The target is a UspA domain-containing protein.

Target sequence: MYRKILTPVDLAHRDRLSRAVDTAVDLAGHWGIPLVLVGVTEAAPSAVAHNPQEYRQKLEAYAGEISGARGVAVEAKAYTAHDPATQIDDTILKAVEETGADLVVMASHVPGLASHVPGLGDALVPSHGGRLASHAAVSVFLVR

Starting minibinder sequence: SREEEARITIDYLDKMLNVLAQFRGVAERYLRTGDPEEFRRRMRNLIELARMMVLQFLREMAEERERERRS

In silico complex, binder last:
Amino acid sequence: MYRKILTPVDLAHRDRLSRAVDTAVDLAGHWGIPLVLVGVTEAAPSAVAHNPQEYRQKLEAYAGEISGARGVAVEAKAYTAHDPATQIDDTILKAVEETGADLVVMASHVPGLASHVPGLGDALVPSHGGRLASHAAVSVFLVR
Amino acid sequence: SREEEARITIDYLDKMLNVLAQFRGVAERYLRTGDPEEFRRRMRNLIELARMMVLQFLREMAEERERERRS
């Protein structure tokens, strides 16, 4: 049985990721297991936050909203990267190792993953999510 | 609609092909590690995930057909 779900989120585009988060919350609630929301931000000011500490606080607030509304244990982990879009895969792998998550539920259009659309000329070859499963002891569920 | 049912089905099948690759990856790792407890645990987990994916697909198709009846 799965023990912990990890879901990458992009706070700048929360509406694009709502199906992945909703799916992750539904599965976490169904299995009675915690969910970790992972966000990646840059050190420089952005549309979401002026600095990484503010970003983390916003991510924690988002996790708290979901937890309070849905009755699922939701925690937040924020990471800082020079280029979040190119570093998202390595950051997810690091987060999996640090949190002990064994299932990643993620949008097929997460920044850094948009160039690896599942099924686009890649039907039998592992996509971006397949690479995550190969490098870590984790399953991957891609949500559209 | 016909297009929406096809899109839901194609999306489901693309996701399932990805899960099959993960099953293959678990078997390949077992060849390298020889760890039967890890193999059984990861296989059981992937089977459970695939089961939930089928249920999600069936629900989405039922919802699309209900939406068609009401429109």

Every structure and binding outcome here is computed rather than measured.

Is the binder's D11Y mutant likely to gain or lose affinity for the target? Likely neither; predicted affinity holds. On the binder's first helix, D11 rests against target R144, and tyrosine does the same. The binder shifts and its K15 loses touch with target V143. The starting design remains the incumbent, the best so far and the one to beat.

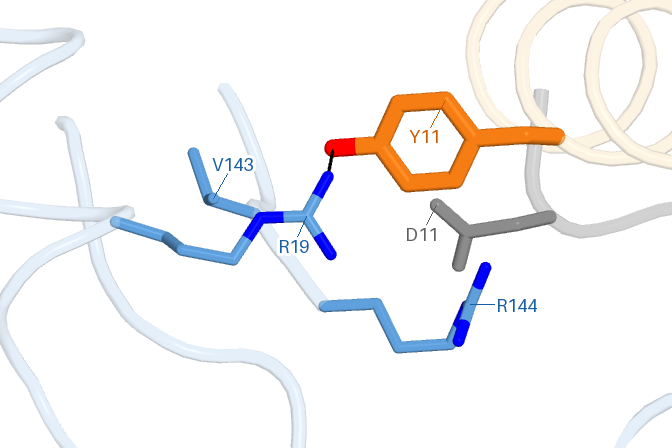
D11Y near target R19, V143 and R144, with the old side chain gray, the new one orange and target residues blue. Throughout, dashed lines are the polar contacts of just the one model drawn; only those that persist from model to model count as bonds in the text.

If Q22Y were made, would you expect a stronger or weaker binder? Much weaker, by prediction. Binder Q22, on the first helix, lies against target A133 and V140 and hydrogen bonds to the V140 backbone. The mutant cannot be placed reliably on the target, perhaps because a bulky ring cannot reproduce the fit of glutamine's amide.

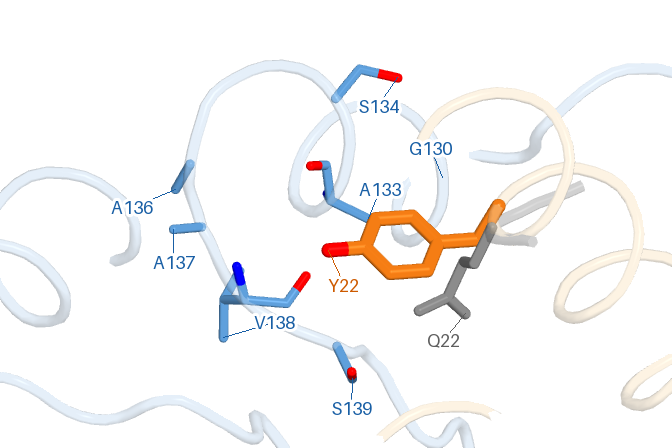
Q22Y laid onto the incumbent's pose, near target G130, A133 and S139.

Claim: the Q22V mutant binds better than the incumbent. Agree or disagree? Disagree; it is predicted to bind far worse. Valine's side chain cannot hydrogen bond to the backbone of target V140, and no convincing complex emerges. Since a smaller residue also fails, excess bulk is unlikely to be the whole problem here.

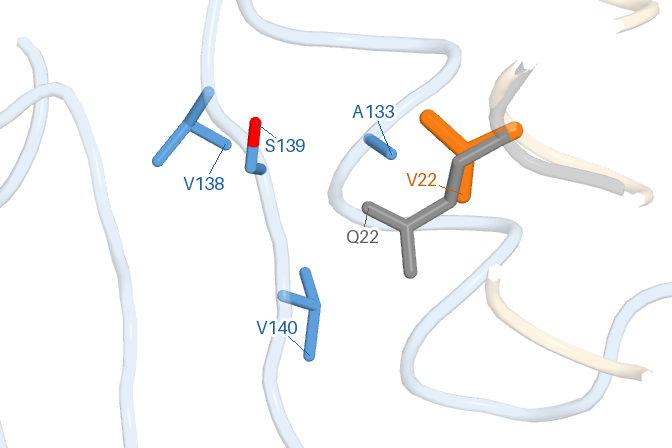
Q22V laid onto the incumbent's pose, beside target A133, S139 and V140.

Does E48K reduce the binder's predicted affinity? No, it stays about the same. On the second helix, binder E48 touches and hydrogen bonds to target W31, whereas lysine meets target M1. As the pose adjusts, binder D14 gains a salt bridge to target R144 while binder D11 loses contact with that arginine. The exchanges may cancel out, and E48 stays.

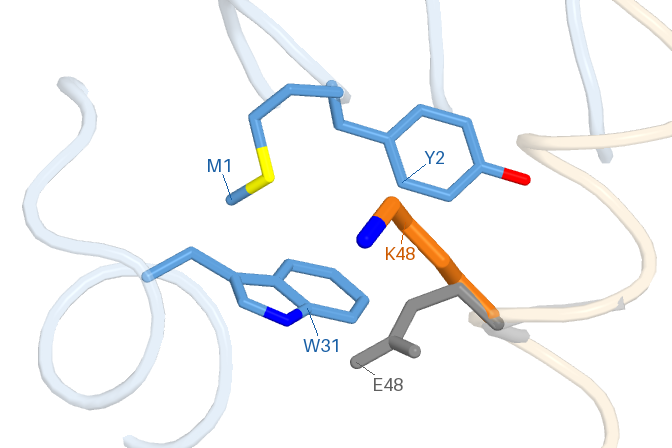
E48K with target M1, Y2 and W31.

Is Q22S likely to gain or lose affinity? It is predicted to lose a great deal, and no dependable binding arrangement is found. Serine is polar, but probably too short to reach the backbone of target V140. Together, the substitutions at binder position 22 suggest that both glutamine's length and its amide matter.

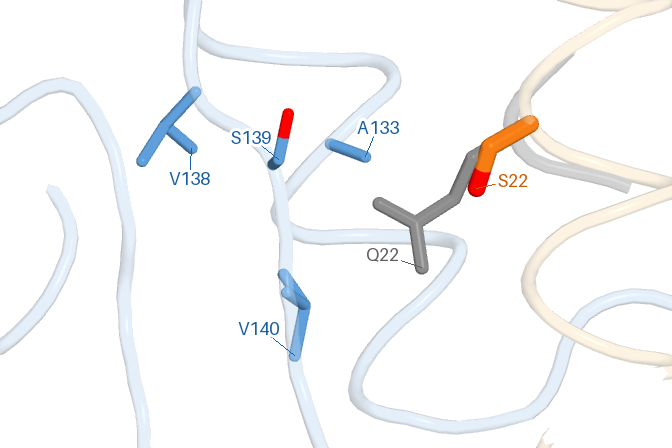
Q22S laid onto the incumbent's pose, beside target A133, S139 and V140.

Would R42M give a stronger or weaker binder? A far weaker one is predicted. Binder R42, on the second helix, hydrogen bonds to the backbone of target A133 and leans on A137. Methionine is long and flexible but has no side-chain hydrogen bond donor, which may be why this mutant finds no settled position.

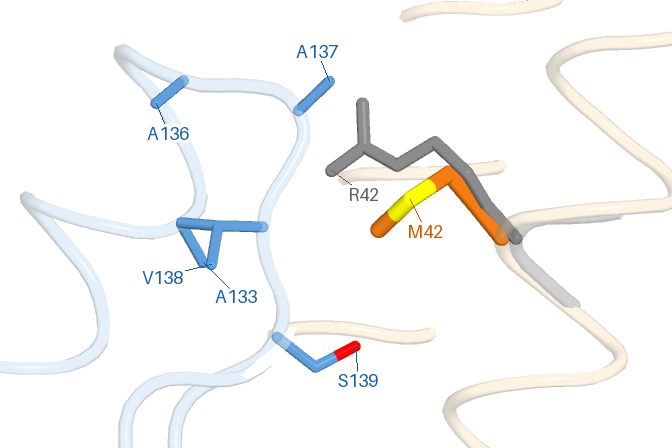
R42M laid onto the incumbent's pose, near target A133, A136 and A137.

Would you agree that L46N improves on the incumbent? No, its modelled binding is worse. Binder L46, on the second helix, only grazes target Y2 and S139. Asparagine forms a hydrogen bond to S139, but the binder moves and its K15 leaves target V143. The new bond may not repay the cost of drawing an amide out of water, and asparagine also favors helices less than leucine does.

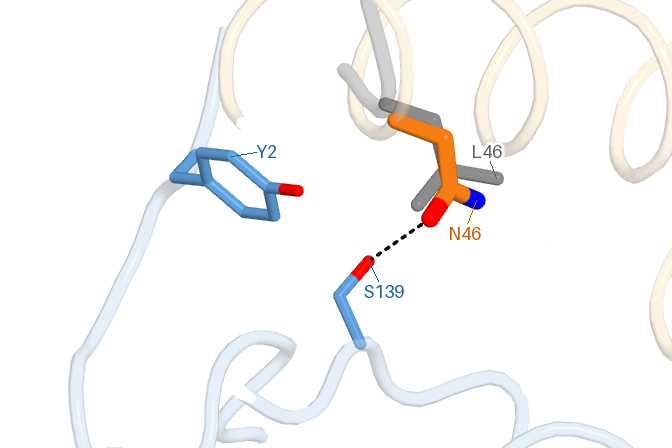
L46N with target Y2 and S139.

Does L49V reduce predicted affinity? Yes, sharply. From the second helix, binder L49 nestles among target Y2, L103 and F141, and with valine the binder's placement becomes uncertain. Valine is also hydrophobic, but it is shorter and branches next to the backbone, so it probably leaves this nonpolar patch poorly filled.

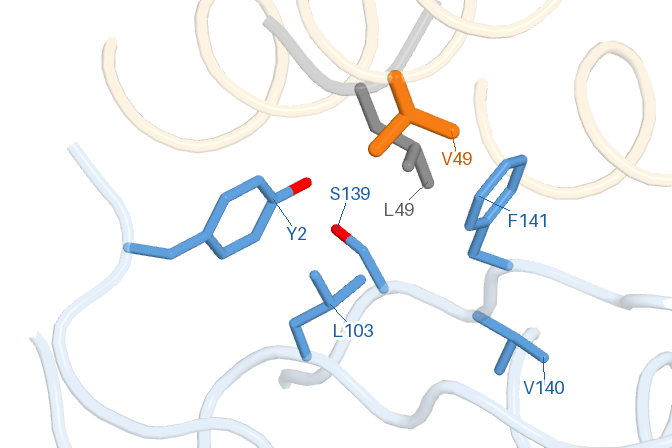
L49V with target Y2, L103 and F141.

Is E4R likely to gain or lose affinity? It is predicted to gain. Neither glutamate nor arginine keeps a lasting contact with the target from this spot near the start of the binder's first helix. The pose changes, but the contacts do not explain the benefit. The E4R mutant becomes the incumbent.

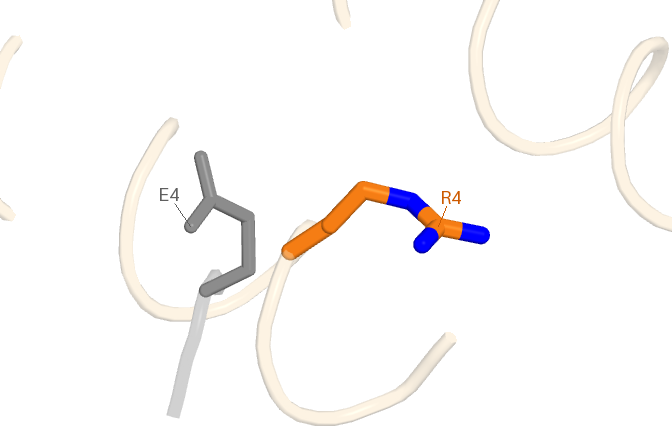
E4R, with no target residue near enough to be drawn.

If M53I and Q56L were made together, would you expect a stronger or weaker binder? Much stronger, by prediction. Both lie on the second helix. Isoleucine keeps methionine's contact with target F141, and leucine settles against the same ring, where glutamine only brushed target T23 and F141. In the shifted pose, binder R59 forms a salt bridge with target D26, and binder D14 meets target R144. Fuller hydrophobic cover of F141 is a plausible reason, though neither mutation can be credited alone. Both are carried forward.

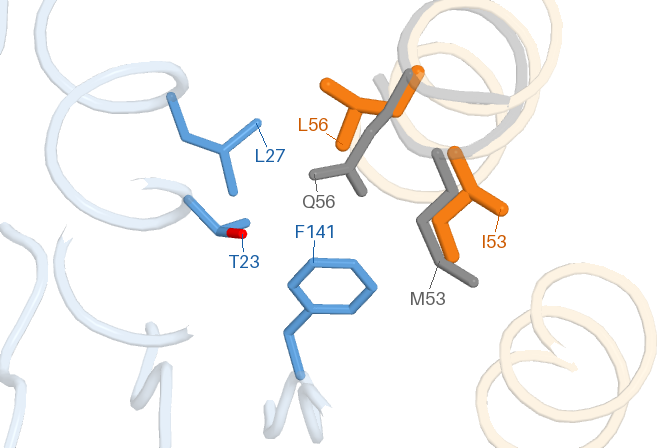
M53I and Q56L with target T23, L27 and F141, the old binder laid onto the new pose.

Claim: G25K with L46K beats the incumbent. Agree or disagree? Disagree; predicted binding is far worse. Binder position 25, on the first helix, has no consistent target contact before or after. Lysine at 46 touches and hydrogen bonds to target S139, which leucine only skimmed. A charge there may be costly, echoing L46N, but a share of the loss could belong to G25K.

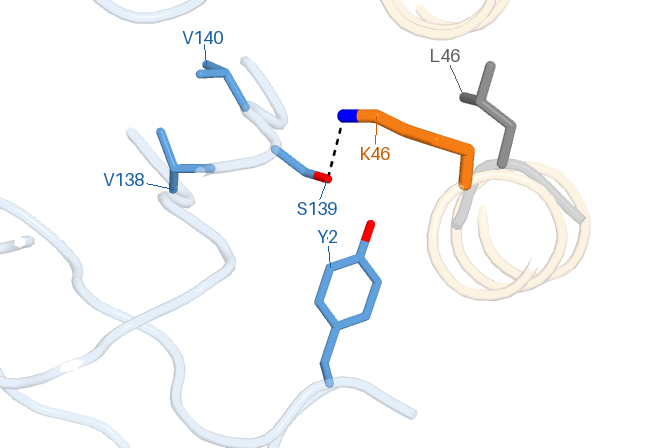
L46K with target Y2, V138, S139 and V140.

Does R42V reduce predicted affinity? No, it leaves it about as is. In this incumbent, binder R42 touches target A136 and A137 and hydrogen bonds to the A136 backbone. Valine hardly reaches A137, but binder E38 moves against it. Given the earlier R42M result, the improved binder may depend less on arginine, or valine may simply suit the site better than methionine. R42 stays.

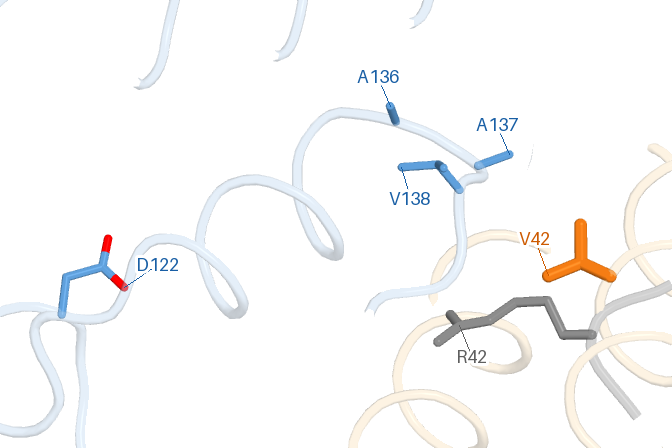
R42V with target D122, A136, A137 and V138.

Is R44G likely to gain or lose affinity? Likely neither; computed affinity holds. Binder R44, on the second helix, makes only glancing contact with target M1, so glycine appears to remove little from the interface. Binder D14 also stops resting against target R144. The mutation is not kept.

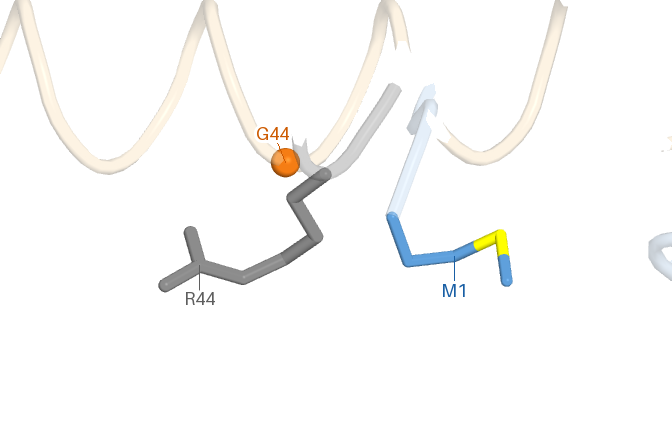
R44G beside target M1.

Would N18Y make a stronger or weaker binder? Neither; the prediction is comparable to before. On the first helix, binder N18 lightly touches target V140 and L142. Tyrosine presses against both and against target G129, hydrogen bonding to that glycine's backbone, while binder D14 eases away from target R144. The added contact brings no clear advantage, and the incumbent stands.

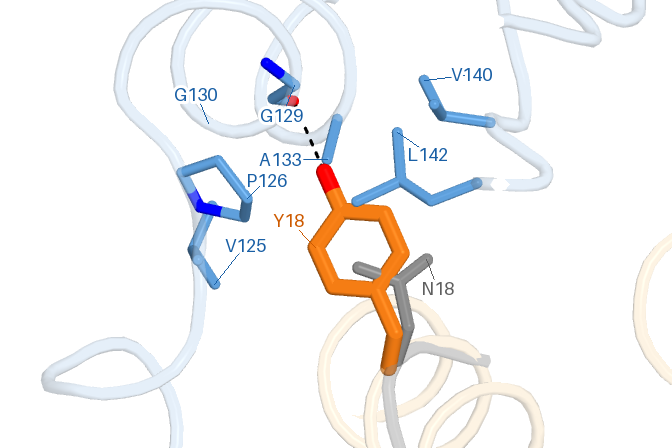
N18Y with target G129, V140 and L142, the old binder laid onto the new pose.

Would you agree that N45Y binds better than the incumbent? No, it is predicted to bind worse. Binder N45, on the second helix, touches target M1 and Y2 and hydrogen bonds to their backbones. Tyrosine keeps most of this and reaches target D102, but the side-chain bond to the Y2 backbone goes and the binder repositions. A compact amide seems to suit the start of the target chain better.

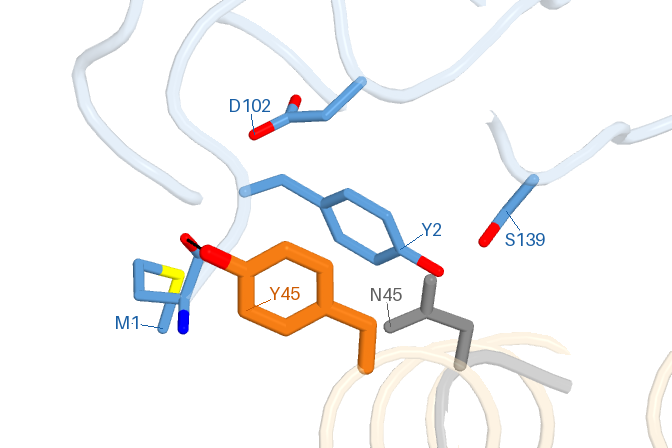
N45Y with target M1, Y2, D102 and S139.

Does D14L reduce predicted affinity? Yes, it does. Binder D14, on the first helix, lies against target R144 and forms a salt bridge with it, while leucine scarcely meets R144 in an altered pose. Other mutants lose the close packing here without evident harm, so the missing charge pair is the likelier cause.

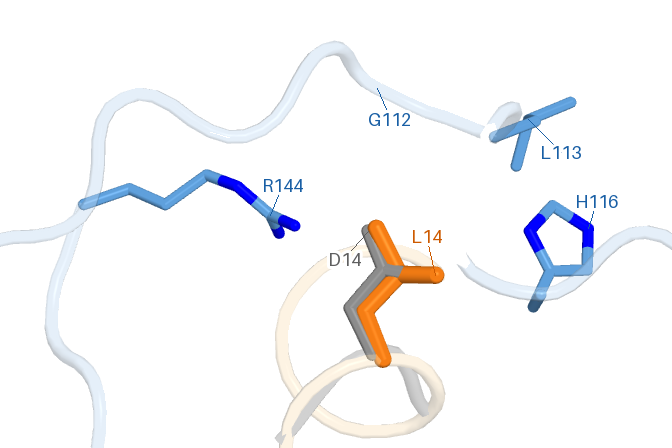
D14L with target L113, H116 and R144, the old binder laid onto the new pose.

Is a mutant combining D11S and R42H likely to gain or lose affinity? It is predicted to lose. Serine gives up the salt bridge that binder D11 now makes with target R144. Histidine hydrogen bonds to the target backbone at V138, where arginine used A136. The binder shifts, gaining some contacts but breaking the salt bridge from its R59 to target D26. Lost charge pairing may outweigh the gains, although the mutations' effects cannot be separated.

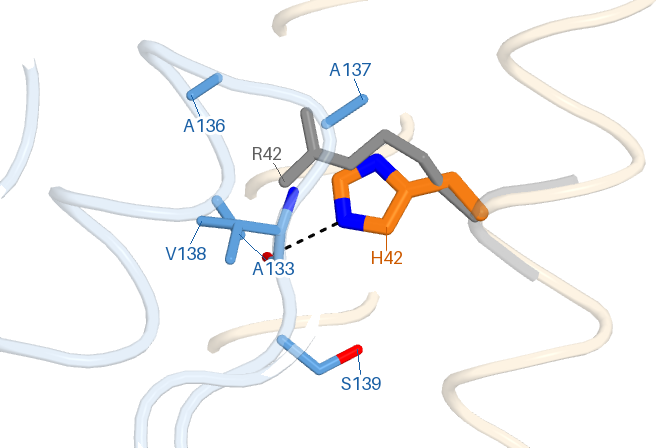
R42H with target A133, A136, A137 and V138, the old binder laid onto the new pose.

If K15S were made, would you expect a stronger or weaker binder? Stronger, by prediction. Binder K15, on the first helix, lies against target F141. Serine keeps that contact and adds a hydrogen bond to the backbone of target L142, while binder D11 and N18 settle against target R144 and L142, respectively. The small side chain may let the helix sit more snugly along the target strand. This mutant becomes the incumbent.

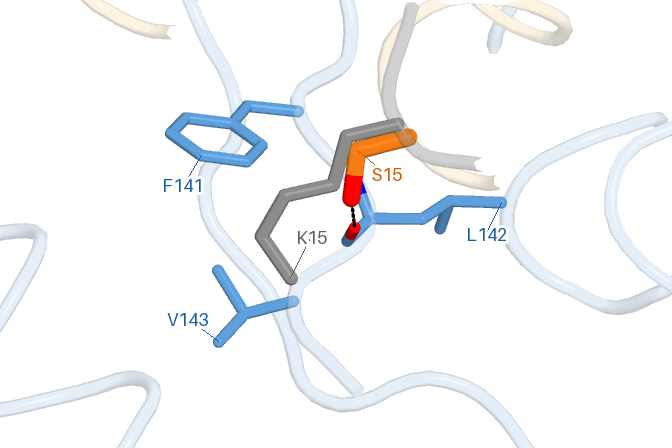
K15S with target F141, L142 and V143, the old binder laid onto the new pose.

Claim: R51E is a better binder than the incumbent. Agree or disagree? Disagree; it is predicted to be about equal. Binder R51, on the second helix, just brushes target H30, and glutamate holds no regular target contact. Binder E48 also lets go of target W31, suggesting, as E48K does, that this interaction is dispensable. R51 stays.

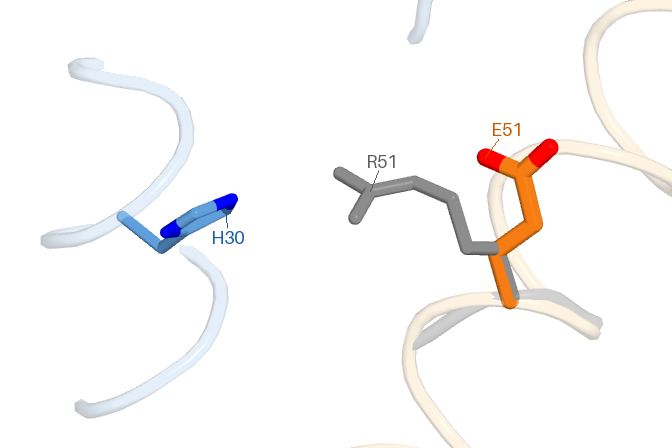
R51E beside target H30.

Which design is best overall? It is the one carrying E4R, K15S, M53I and Q56L, which is predicted to bind far better than the start and has a confidently modelled interface.

Its sequence: SREREARITIDYLDSMLNVLAQFRGVAERYLRTGDPEEFRRRMRNLIELARMIVLLFLREMAEERERERRS

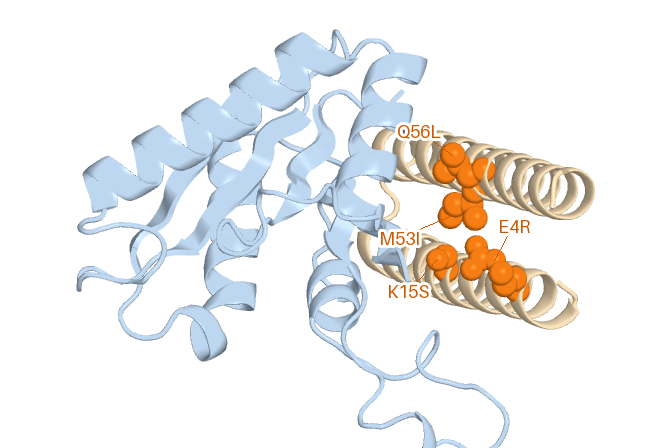
The final complex, with the target pale blue, the binder pale orange and side chains that differ from the start as orange spheres.

What does this target want from a binder? The predictions favor a hydrophobic face on the binder's second helix: L49 reaching target Y2, L103 and F141, M52 against target L27, H30 and W31, and I53 and L56 together covering target F141. Around that face they favor polar side chains sized to meet the target backbone, with binder Q22 bonding to V140, S15 to L142 and N45 to the start of the target chain. They also favor an acidic binder residue at 14, opposite target R144, and arginine over glutamate at binder position 4, for reasons the contacts leave open.

The predictions argue against replacing binder Q22, shortening L49, putting tyrosine at 45 or making position 46 polar. Binder positions 18, 44, 48 and 51 tolerate the mutations tried, while position 42 gives mixed results and calls for caution. An added hydrogen bond or a larger contact surface does not by itself ensure better predicted binding.